A binder for this site on a uracil DNA glycosylase superfamily protein from Alteromonadales faced a mixed chemical problem. Aromatic and aliphatic side chains offered surface to bury, but they lay among charged and polar groups, which are costly to remove from water unless they gain a partner.

Target sequence: MIDFYTSLESKLIGFDGGNIRSPLWFSGLEWGSSDEKITANITRPTYSIANFDVPYLSKEWKDETPQFFKWQFDQKIAKLLCRVFDFEGGYKEYMREKYCEADSNEFKVNLFPLPAPQIDKWSAEHIELTKTRIKYHYQTYCAQYRFKLLHALVNEFKPKVIVCFGRGYMEEFKLAFWGEGSPASLTETEFKIGERNIISVLSSNHATKLIVAPFLGRNLTANSDLDEIADIVKNIILSDSMGFQFSTCL

Starting minibinder: MKYKFNREAFKKYLRKIYGRQTIMSDEDIEETVEFFEENPEFVEYLLFSLGPDNKDIIIFIDE

Predicted structure:
């Protein structure tokens, strides 16, 4: 039980992949996968400052999993990425060739390391692996151990912005990426996106800004909604305190 | 710092959040309250997750 969780302070598991040096990161809650794949993704070592495990989205995995290209969540992120970075090939080409690849324009990680098909699912396989029967206790342990690693990675790589999906988890995103819920100079600016969606841009004394948005499943369905978010992200990446430019990195 | 829980307020909170995350039985809710009572090192995370509307769940004892 405790050995699984304490390892999370130095071992990054449960991330989609991408370029950790990117000024733009994405974070969800957890990888949405069926229960029968849980054990395949947890024990592989990585060779970085944090001992990164194998990312979920490799080119080999994408080649073997054509259904992935139909996942609406990732299609929407790819559309957003194409606009932020002026990628001319379109979102389908981005998904196939760049998305979550080592040379991509983004990095994507999750608050919680283990895959689950839904946030309210906790299987016998999860219990056996973590020795934790109640998912909320697992999330509590992750906040104690994994969030320290996530915060350390943000301090090292200093993305300009992290786009976080799940407005009900705003405090967890602050704890994970800022290491605190009430940093100095905390401000929140809400933006209405389309007719029904709200995103929050959170600024503080930390160098990294957080954007907290709804889950992309049934939300943010219009391309114009994604374009509005992309423009906010693009302005943050380009609007610098002085002398920083990312727009030339494609 | 010393504290105790308003156990009924905490159980009400857990029933509320589990309609959004996972389904907890009454036994799971009781076990969760006991988990935080037995593991005070996790109370700081609980303070973050409770938010301002649920401050009365944790009662700080004067020292």
């Amino acid at each position: 039980m405790i050995d699984f969780y304490t390892s999370l302070e130095s071992k990054l598991i449960g991330f989609d992949g991408g370029n950790i040096r990117s000024p733009l990161w994405f974070s969800g809650l957890e990888w949405g996968s069926s229960d029968e794949k849980i054990t395949a993704n947890i024990t592989r070592p990585t060779y970085s400052i944090a001992n990164f495990d194998v990312p979920y989205l490799s080119k080999e995995w994408k080649d073997e999993t054509p259904q992935f290209f139909k996942w609406q969540f990732d299609q929407k992120i790819a559309k957003l990425l194409c606009r932020v970075f002026d990628f001319e090939g379109g979102y389908k080409e981005y998904m196939r060739e760049k998305y979550c690849e080592a040379d991509s324009n983004e990095f994507k990680v999750n608050l919680f390391p283990l895959p689950a098909p839904q946030i309210d699912k906790w299987s016998a396989e999860h219990i056996e692996l973590t020795k934790t029967r109640i998912k909320y206790h697992y999330q509590t342990y992750c906040a104690q151990y994994r969030f320290k690693l996530l915060h350390a990675l943000v301090n090292e790589f200093k993305p300009k912005v992290i786009v976080c999906f799940g407005r009900g988890y705003m405090e967890e995103f602050k704890l994970a990426f800022w290491g605190e819920g009430s940093p100095a100079s905390l401000t929140e600016t809400e933006f209405k996106i389309g007719e029904r969606n709200i995103i929050s841009v959170l600024s503080s004394n930390h160098a990294t800004k957080l954007i907290v948005a709804p889950f992309l499943g049934r939300n943010l369905t219009a391309n114009s909604d994604l374009d509005e978010i992309a423009d906010i992200v693009k302005n943050i990446i380009l609007s610098d305190s002085m002398g920083f430019q990312f727009s030339t990195c494609l | 710092m010393k504290y105790k829980f308003n156990r009924e307020a905490f159980k009400k909170y857990l029933r509320k959040i589990y309609g959004r995350q996972t389904i907890m039985s009454d036994e799971d809710i009781e076990e969760t309250v006991e988990f935080f009572e037995e593991n005070p090192e996790f109370v700081e995370y609980l303070l973050f997750s409770l938010g301002p509307d649920n401050k009365d769940i944790i009662i700080f004892i004067d020292e």

All structures and outcomes were computed by a predictive model, and none was confirmed by experiment.

The binder had 63 residues, so every residue numbered above 100 here belongs to the target. At the start, Leu14 and Tyr18 of binder helix 1 rested against target Tyr136. Helix 2 paired Asp28 and Glu31 with Arg133 and laid Thr32, Phe35 and Phe36 along the target helix between Tyr136 and Tyr141. From helix 3, Phe42, Tyr45 and Phe48 extended the interface to Gln144, Leu175 and Gly181. Each candidate was built on, and compared with, the best design so far, called the baseline.

## Candidate 1: T22V, I23K, L50V

The loop replacements T22V and I23K, together with L50V in helix 3, improved predicted binding. Val22 lay against target Lys135 as threonine had, with a methyl in place of the hydroxyl. Positions 23 and 50 made no lasting target contact before or after, so the contacts did not explain the gain. All three replacements entered the baseline.

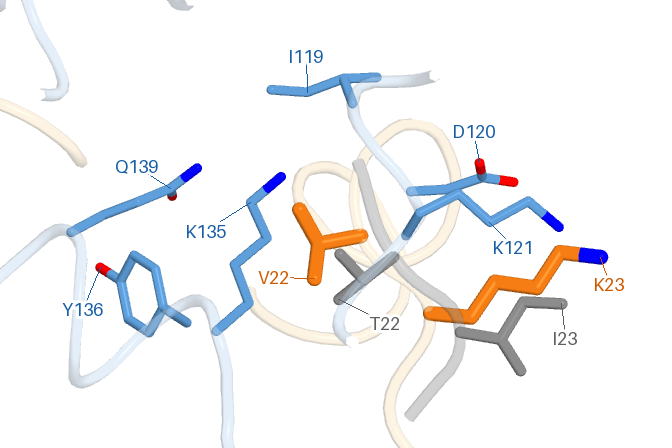
T22V and I23K near target Asp120, Lys135 and Tyr136, with old side chains in gray, new ones in orange and target residues in blue. The close-ups each come from a single predicted structure, whose polar contacts are dashed; the text goes by what most predictions agree on, which may be fewer bonds.

## Candidate 2: Q21K

Q21K, in helix 1, left predicted binding essentially unchanged. Glutamine had only grazed target Ile119, Asp120 and Tyr169, whereas lysine leaned on Tyr169 and formed a salt bridge with Glu172. The cost of partly desolvating two charges may have offset their attraction. The baseline stayed as it was.

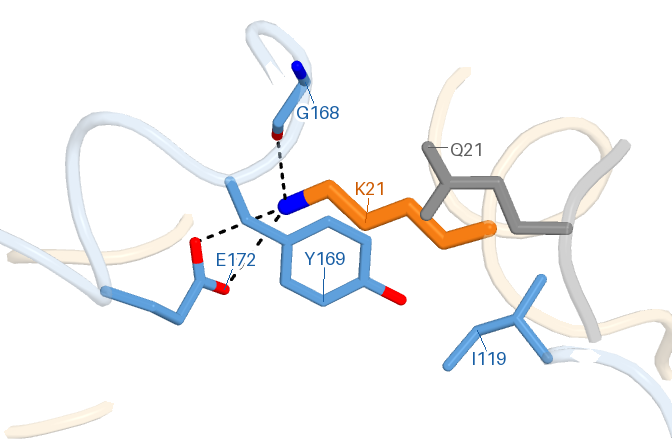
Q21K beside target Ile119, Gly168, Tyr169 and Glu172.

## Candidate 3: Q21K, F42L

Combining Q21K with F42L in helix 3 was predicted to be tolerated, ranking about level with the baseline. Lys21 again paired with Glu172, and Leu42 covered Thr140, Tyr141 and Gln144, as phenylalanine had. Comparison with the previous candidate suggested that a sizeable aliphatic group could stand in for this ring. Neither replacement was kept.

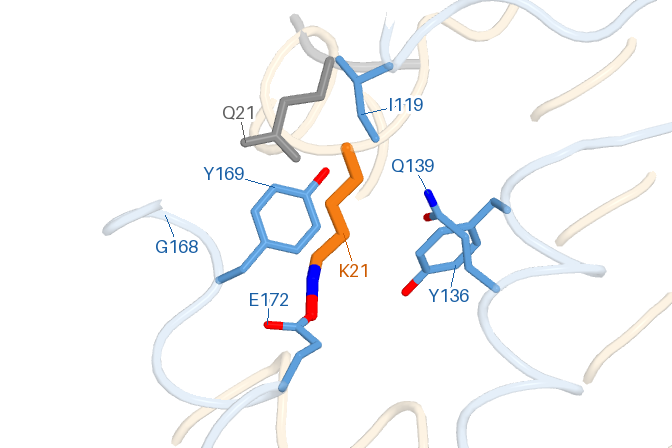
Q21K among target Ile119, Tyr136, Gln139, Tyr169 and Glu172.

## Candidate 4: L14R, L46F

With L14R in helix 1 and L46F in helix 3, predicted affinity was lower. Arg14 gave up leucine's packing against target Tyr136, while Phe46 settled against that ring, which Leu46 had only brushed. Binder Met24, Tyr45 and Phe48 also lost contacts. Adding charge and bulk around Tyr136 may have disturbed the fit, and the pair was dropped.

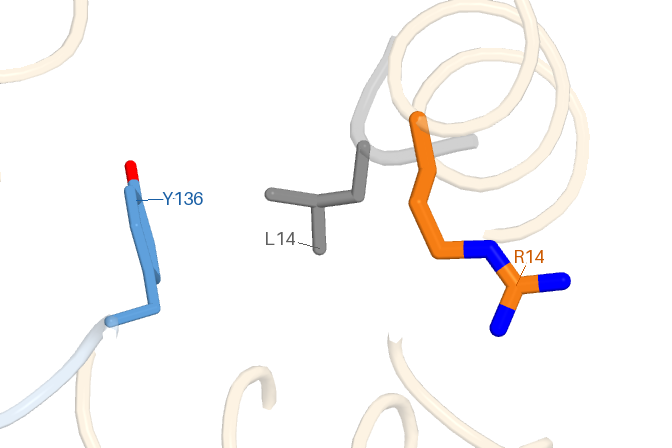
L14R next to target Tyr136.

## Candidate 5: E31D, F35H

The helix 2 pair E31D and F35H ranked far worse. The shorter Asp31 kept the salt bridge to Arg133 but no longer reached Ile134. His35 stayed against His137 and Tyr141, even hydrogen bonding to the latter, but lost Thr140. The new bond apparently could not repay the lost nonpolar contact, although neither replacement could be blamed alone. Both were discarded.

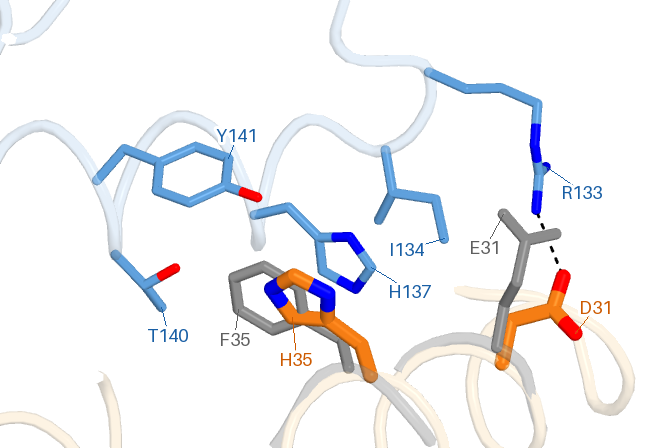
F35H and E31D with target Arg133, Ile134, His137, Thr140 and Tyr141.

## Candidate 6: I17V, Q21K, F48Q

With I17V and Q21K in helix 1 plus F48Q in helix 3, predicted affinity was higher. Position 17 remained out of contact. Lys21 engaged Tyr169 and Glu172 and hydrogen bonded to the Gly168 backbone. Gln48 preserved phenylalanine's packing against Leu175 and turned its contact with Gly181 into a backbone hydrogen bond, while binder Tyr18 gained a bond to Gln139.

Target loops often leave backbone groups free, which may explain why polar side chains suited these spots. Because Q21K alone had been neutral, the gain belonged to the combination, which became the baseline.

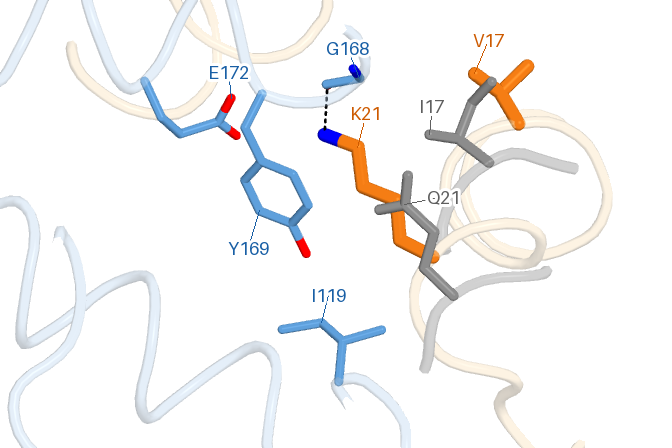
Q21K and I17V with target Ile119, Gly168, Tyr169 and Glu172.

## Candidate 7: F42S, Q48M

F42S and Q48M, both in helix 3, reduced predicted binding. Ser42 hydrogen bonded to Gln144 but abandoned the broad packing across Thr140, Tyr141 and Gln144. Met48 still touched Leu175 but, lacking an amide, lost the bond to Gly181. Either loss could have mattered, and the baseline stood.

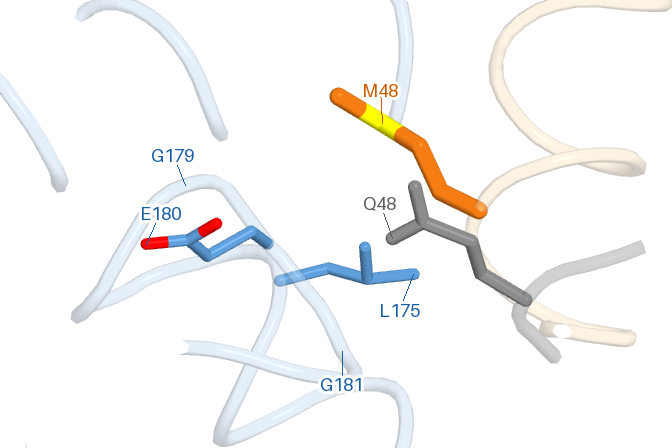
Q48M near target Leu175, Gly179, Glu180 and Gly181.

## Candidate 8: M24R, Y45Q

M24R in the loop and Y45Q in helix 3 were together predicted to be severely damaging. Met24 had rested on target Tyr136, whereas Arg24 found no steady partner. Tyr45 had covered Thr140, Ala143 and Leu175; Gln45 left Leu175, lay against Ala143 and Gln144, and bonded to the backbone of Thr140 and Gln144. Lys21 and Gln48 both lost their bonds to the target backbone, suggesting a disturbance across the interface. Neither replacement was retained.

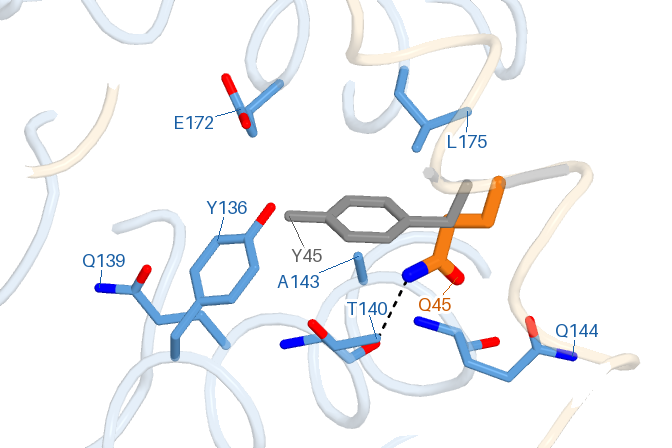
Y45Q with target Thr140, Ala143, Gln144, Glu172 and Leu175.

## Candidate 9: E44Y, Y45N

The neighbouring helix 3 replacements E44Y and Y45N ranked better. Neither glutamate nor tyrosine at position 44 held a steady target contact here. Asn45 gave up tyrosine's packing on Thr140 and Ala143 but kept Leu175, and it hydrogen bonded to Gln144 and the Ala143 backbone. A compact residue that still reached Leu175 may have fitted more easily, though an indirect effect of Tyr44 was also possible. Both were carried forward.

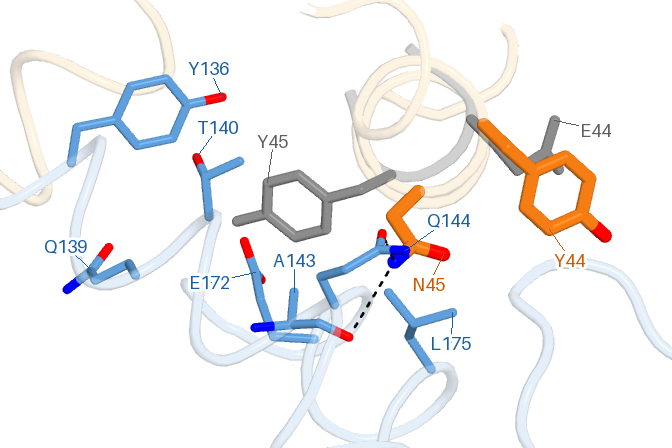
Y45N and E44Y with target Thr140, Ala143, Gln144 and Leu175.

## Candidate 10: K23H, M24V

After the loop replacements K23H and M24V, predicted affinity was far lower. His23 lost lysine's glancing contact with Asp120, and Val24 did not reach Tyr136 as methionine had. Although Val22 gained Asp120, nearby Lys21 lost both Tyr169 and its salt bridge to Glu172. The altered loop may have displaced the end of helix 1. The baseline kept Lys23 and Met24.

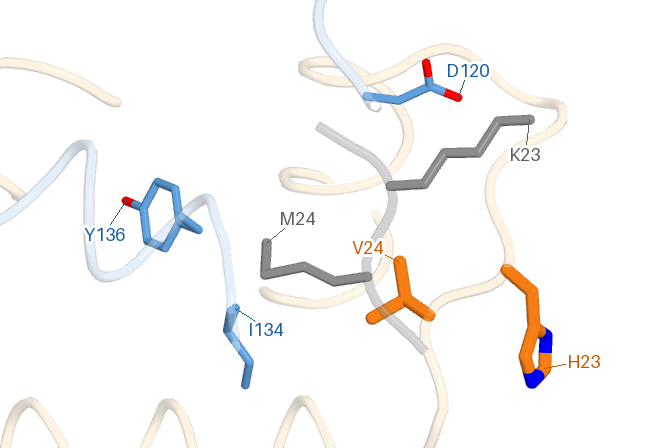
M24V and K23H near target Asp120, Ile134 and Tyr136.

## Candidate 11: N45V

On its own, N45V in helix 3 was predicted to be advantageous. Valine surrendered asparagine's hydrogen bonds and nestled against Ala143 and Leu175, while binder Val22 gained packing on Ile119 and Asp120. Ala143 and Leu175 are both nonpolar, so a small hydrocarbon probably suited them better than an amide, whose hydrogen bonds largely replace those it already makes with water. Val45 joined the baseline.

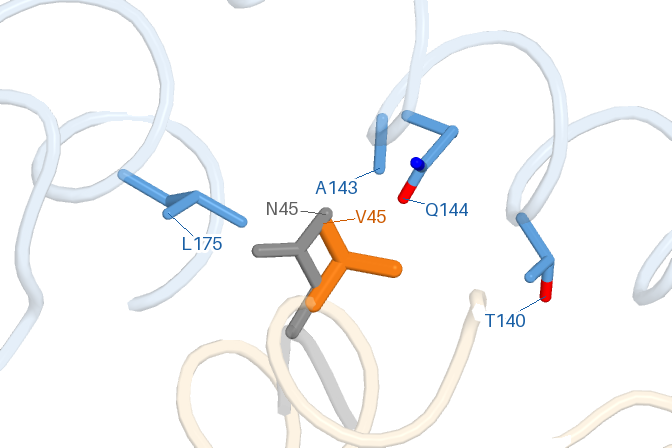
N45V among target Thr140, Ala143, Gln144 and Leu175.

## Candidate 12: F36T

The single helix 2 replacement F36T ranked worse. Phenylalanine had spanned target Tyr136 and Thr140, whereas threonine held neither, and Val45 also slipped from Leu175. The large ring seemed to fill space that a short side chain could not, and Phe36 remained.

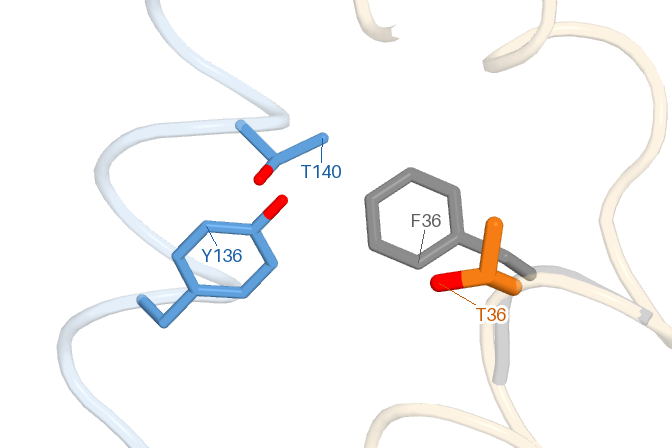
F36T beside target Tyr136 and Thr140.

## Candidate 13: D28E, V45N, S49N

D28E in helix 2, with V45N and S49N in helix 3, reduced predicted binding. Glu28 kept Ile134 but lost aspartate's salt bridge to Arg133, despite carrying the same charge. Asn45 traded packing on Ala143 for its former hydrogen bonds, and Asn49 pressed against Glu172, which serine had only skimmed. Undoing the favorable valine probably contributed, as may the broken ion pair. None was adopted.

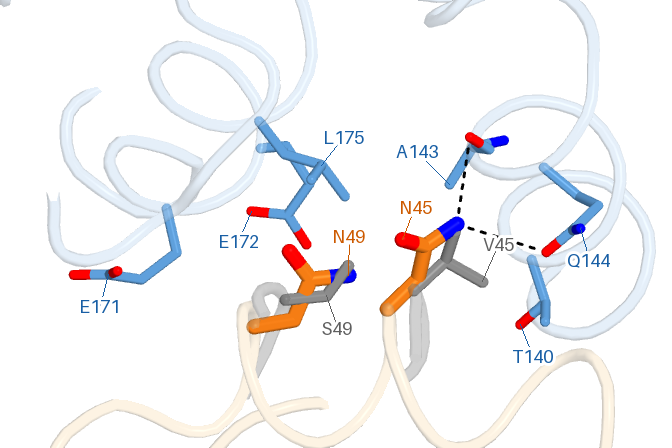
V45N and S49N with target Ala143, Gln144, Glu171, Glu172 and Leu175.

## Candidate 14: F42L, S49N, P52G

F42L and S49N in helix 3, plus P52G in the following loop, gave lower predicted affinity. Leu42 retained phenylalanine's partners, Asn49 stayed at the fringe near Glu171 and Glu172, and Gly52 lost proline's faint contact with Glu171. Farther away, Leu14 and Tyr18 left Tyr136, and Tyr18 lost its bond to Gln139. Since Leu42 had been tolerated earlier, the other replacements may have shifted the binder's helices, but the cause was not isolated. The baseline was unchanged.

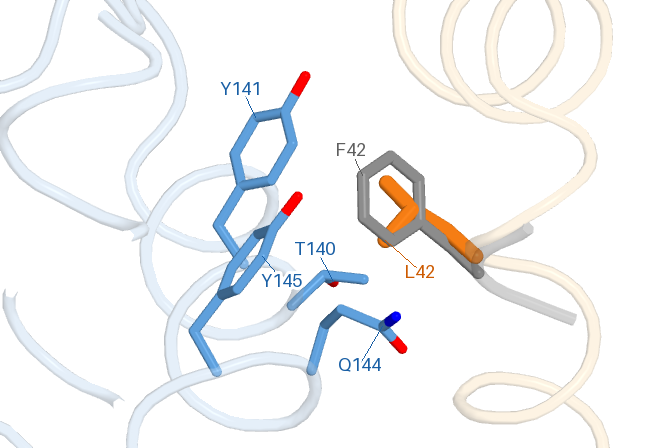
F42L against target Thr140, Tyr141, Gln144 and Tyr145.

## Candidate 15: V50M

V50M in helix 3 was predicted to be damaging. Valine had lightly touched Glu171, methionine made no steady target contact, and distant Val22 lost Ile119. These small differences did not readily explain the result. Val50 stayed.

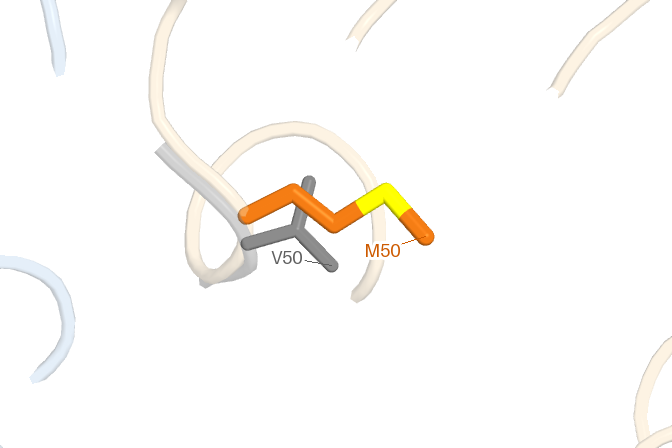
V50M, with no target residue near enough to be drawn.

## Candidate 16: K21I, T32Q, F35L

The candidate carrying K21I in helix 1 and T32Q and F35L in helix 2 ranked far worse. It could not be placed reliably on the target, so its new contacts were unknown. In the baseline, Lys21 had engaged Gly168, Tyr169 and Glu172, Thr32 had packed against Tyr136 and bonded to His137, and Phe35 had covered His137 and Tyr141. Disturbing these together plausibly removed too much support, and the set was discarded.

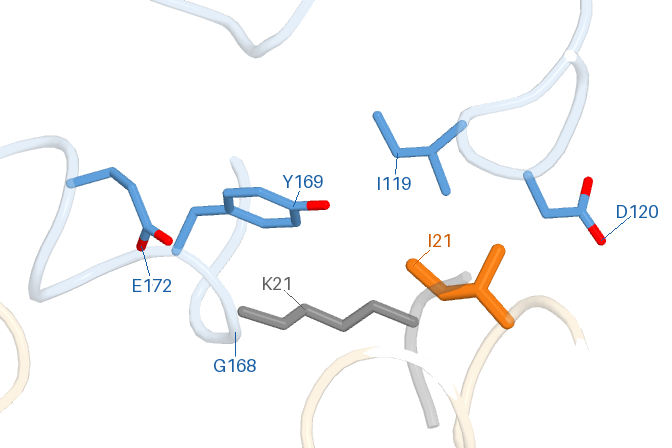
K21I, with the variant laid onto the earlier design's pose, near target Ile119, Asp120, Gly168, Tyr169 and Glu172.

## Candidate 17: F35L

F35L alone, in helix 2, lowered predicted affinity. Leucine still touched His137 and Tyr141, though Val45 lost Leu175. A flat phenyl ring probably matched those aromatic partners better than a branched chain. The decline was smaller than in the previous candidate, implying that K21I, T32Q or both had added harm there. Phe35 was retained.

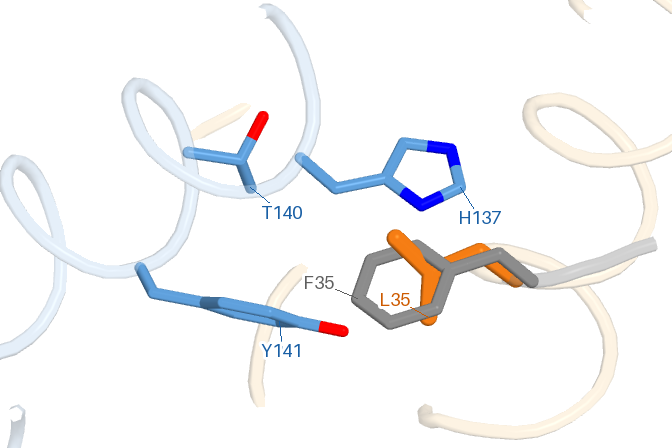
F35L beside target His137, Thr140 and Tyr141.

## The final design

Candidate 11 was the best overall. It carried I17V, Q21K, T22V, I23K, E44Y, Y45V, F48Q and L50V, ranked far better than the start, and had a confidently predicted interface.

Final sequence: MKYKFNREAFKKYLRKVYGRKVKMSDEDIEETVEFFEENPEFVYVLLQSVGPDNKDIIIFIDE

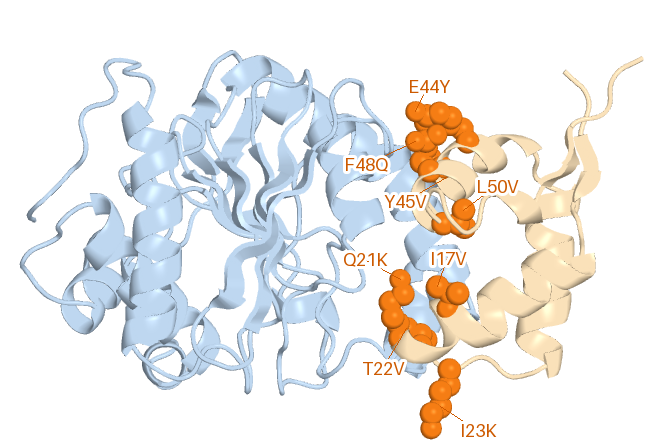
The whole final complex, with the target in pale blue, the binder in pale orange and side chains that differ from the start as orange spheres.

## What this target wanted

The predictions favored a largely nonpolar centre along the target helix, with binder Leu14, Tyr18, Thr32 and Phe36 around Tyr136, and Phe35 against His137 and Tyr141. Position 42 suited a bulky hydrophobic residue, whereas position 45 did best with a compact valine against Ala143 and Leu175.

Around this centre, the favored design placed polar groups where they had partners. Asp28 and Glu31 met Arg133, Lys21 met Glu172 and the Gly168 backbone, and Gln48 bonded to the Gly181 backbone. Tyr44, initially without a partner, bonded to the Gly179 backbone in the final complex. None of these was shown to bring a gain alone.

The predictions argued against replacing Phe35 with leucine, shrinking Phe36 or enlarging Val50 to methionine. With less certainty, because the replacements came in groups, they also disfavored charge at position 14, loss of Met24, and altered acid lengths at positions 28 and 31. Trading the central phenyl rings at positions 35 and 42 for polar groups likewise accompanied lower predicted affinity, even when a new hydrogen bond formed.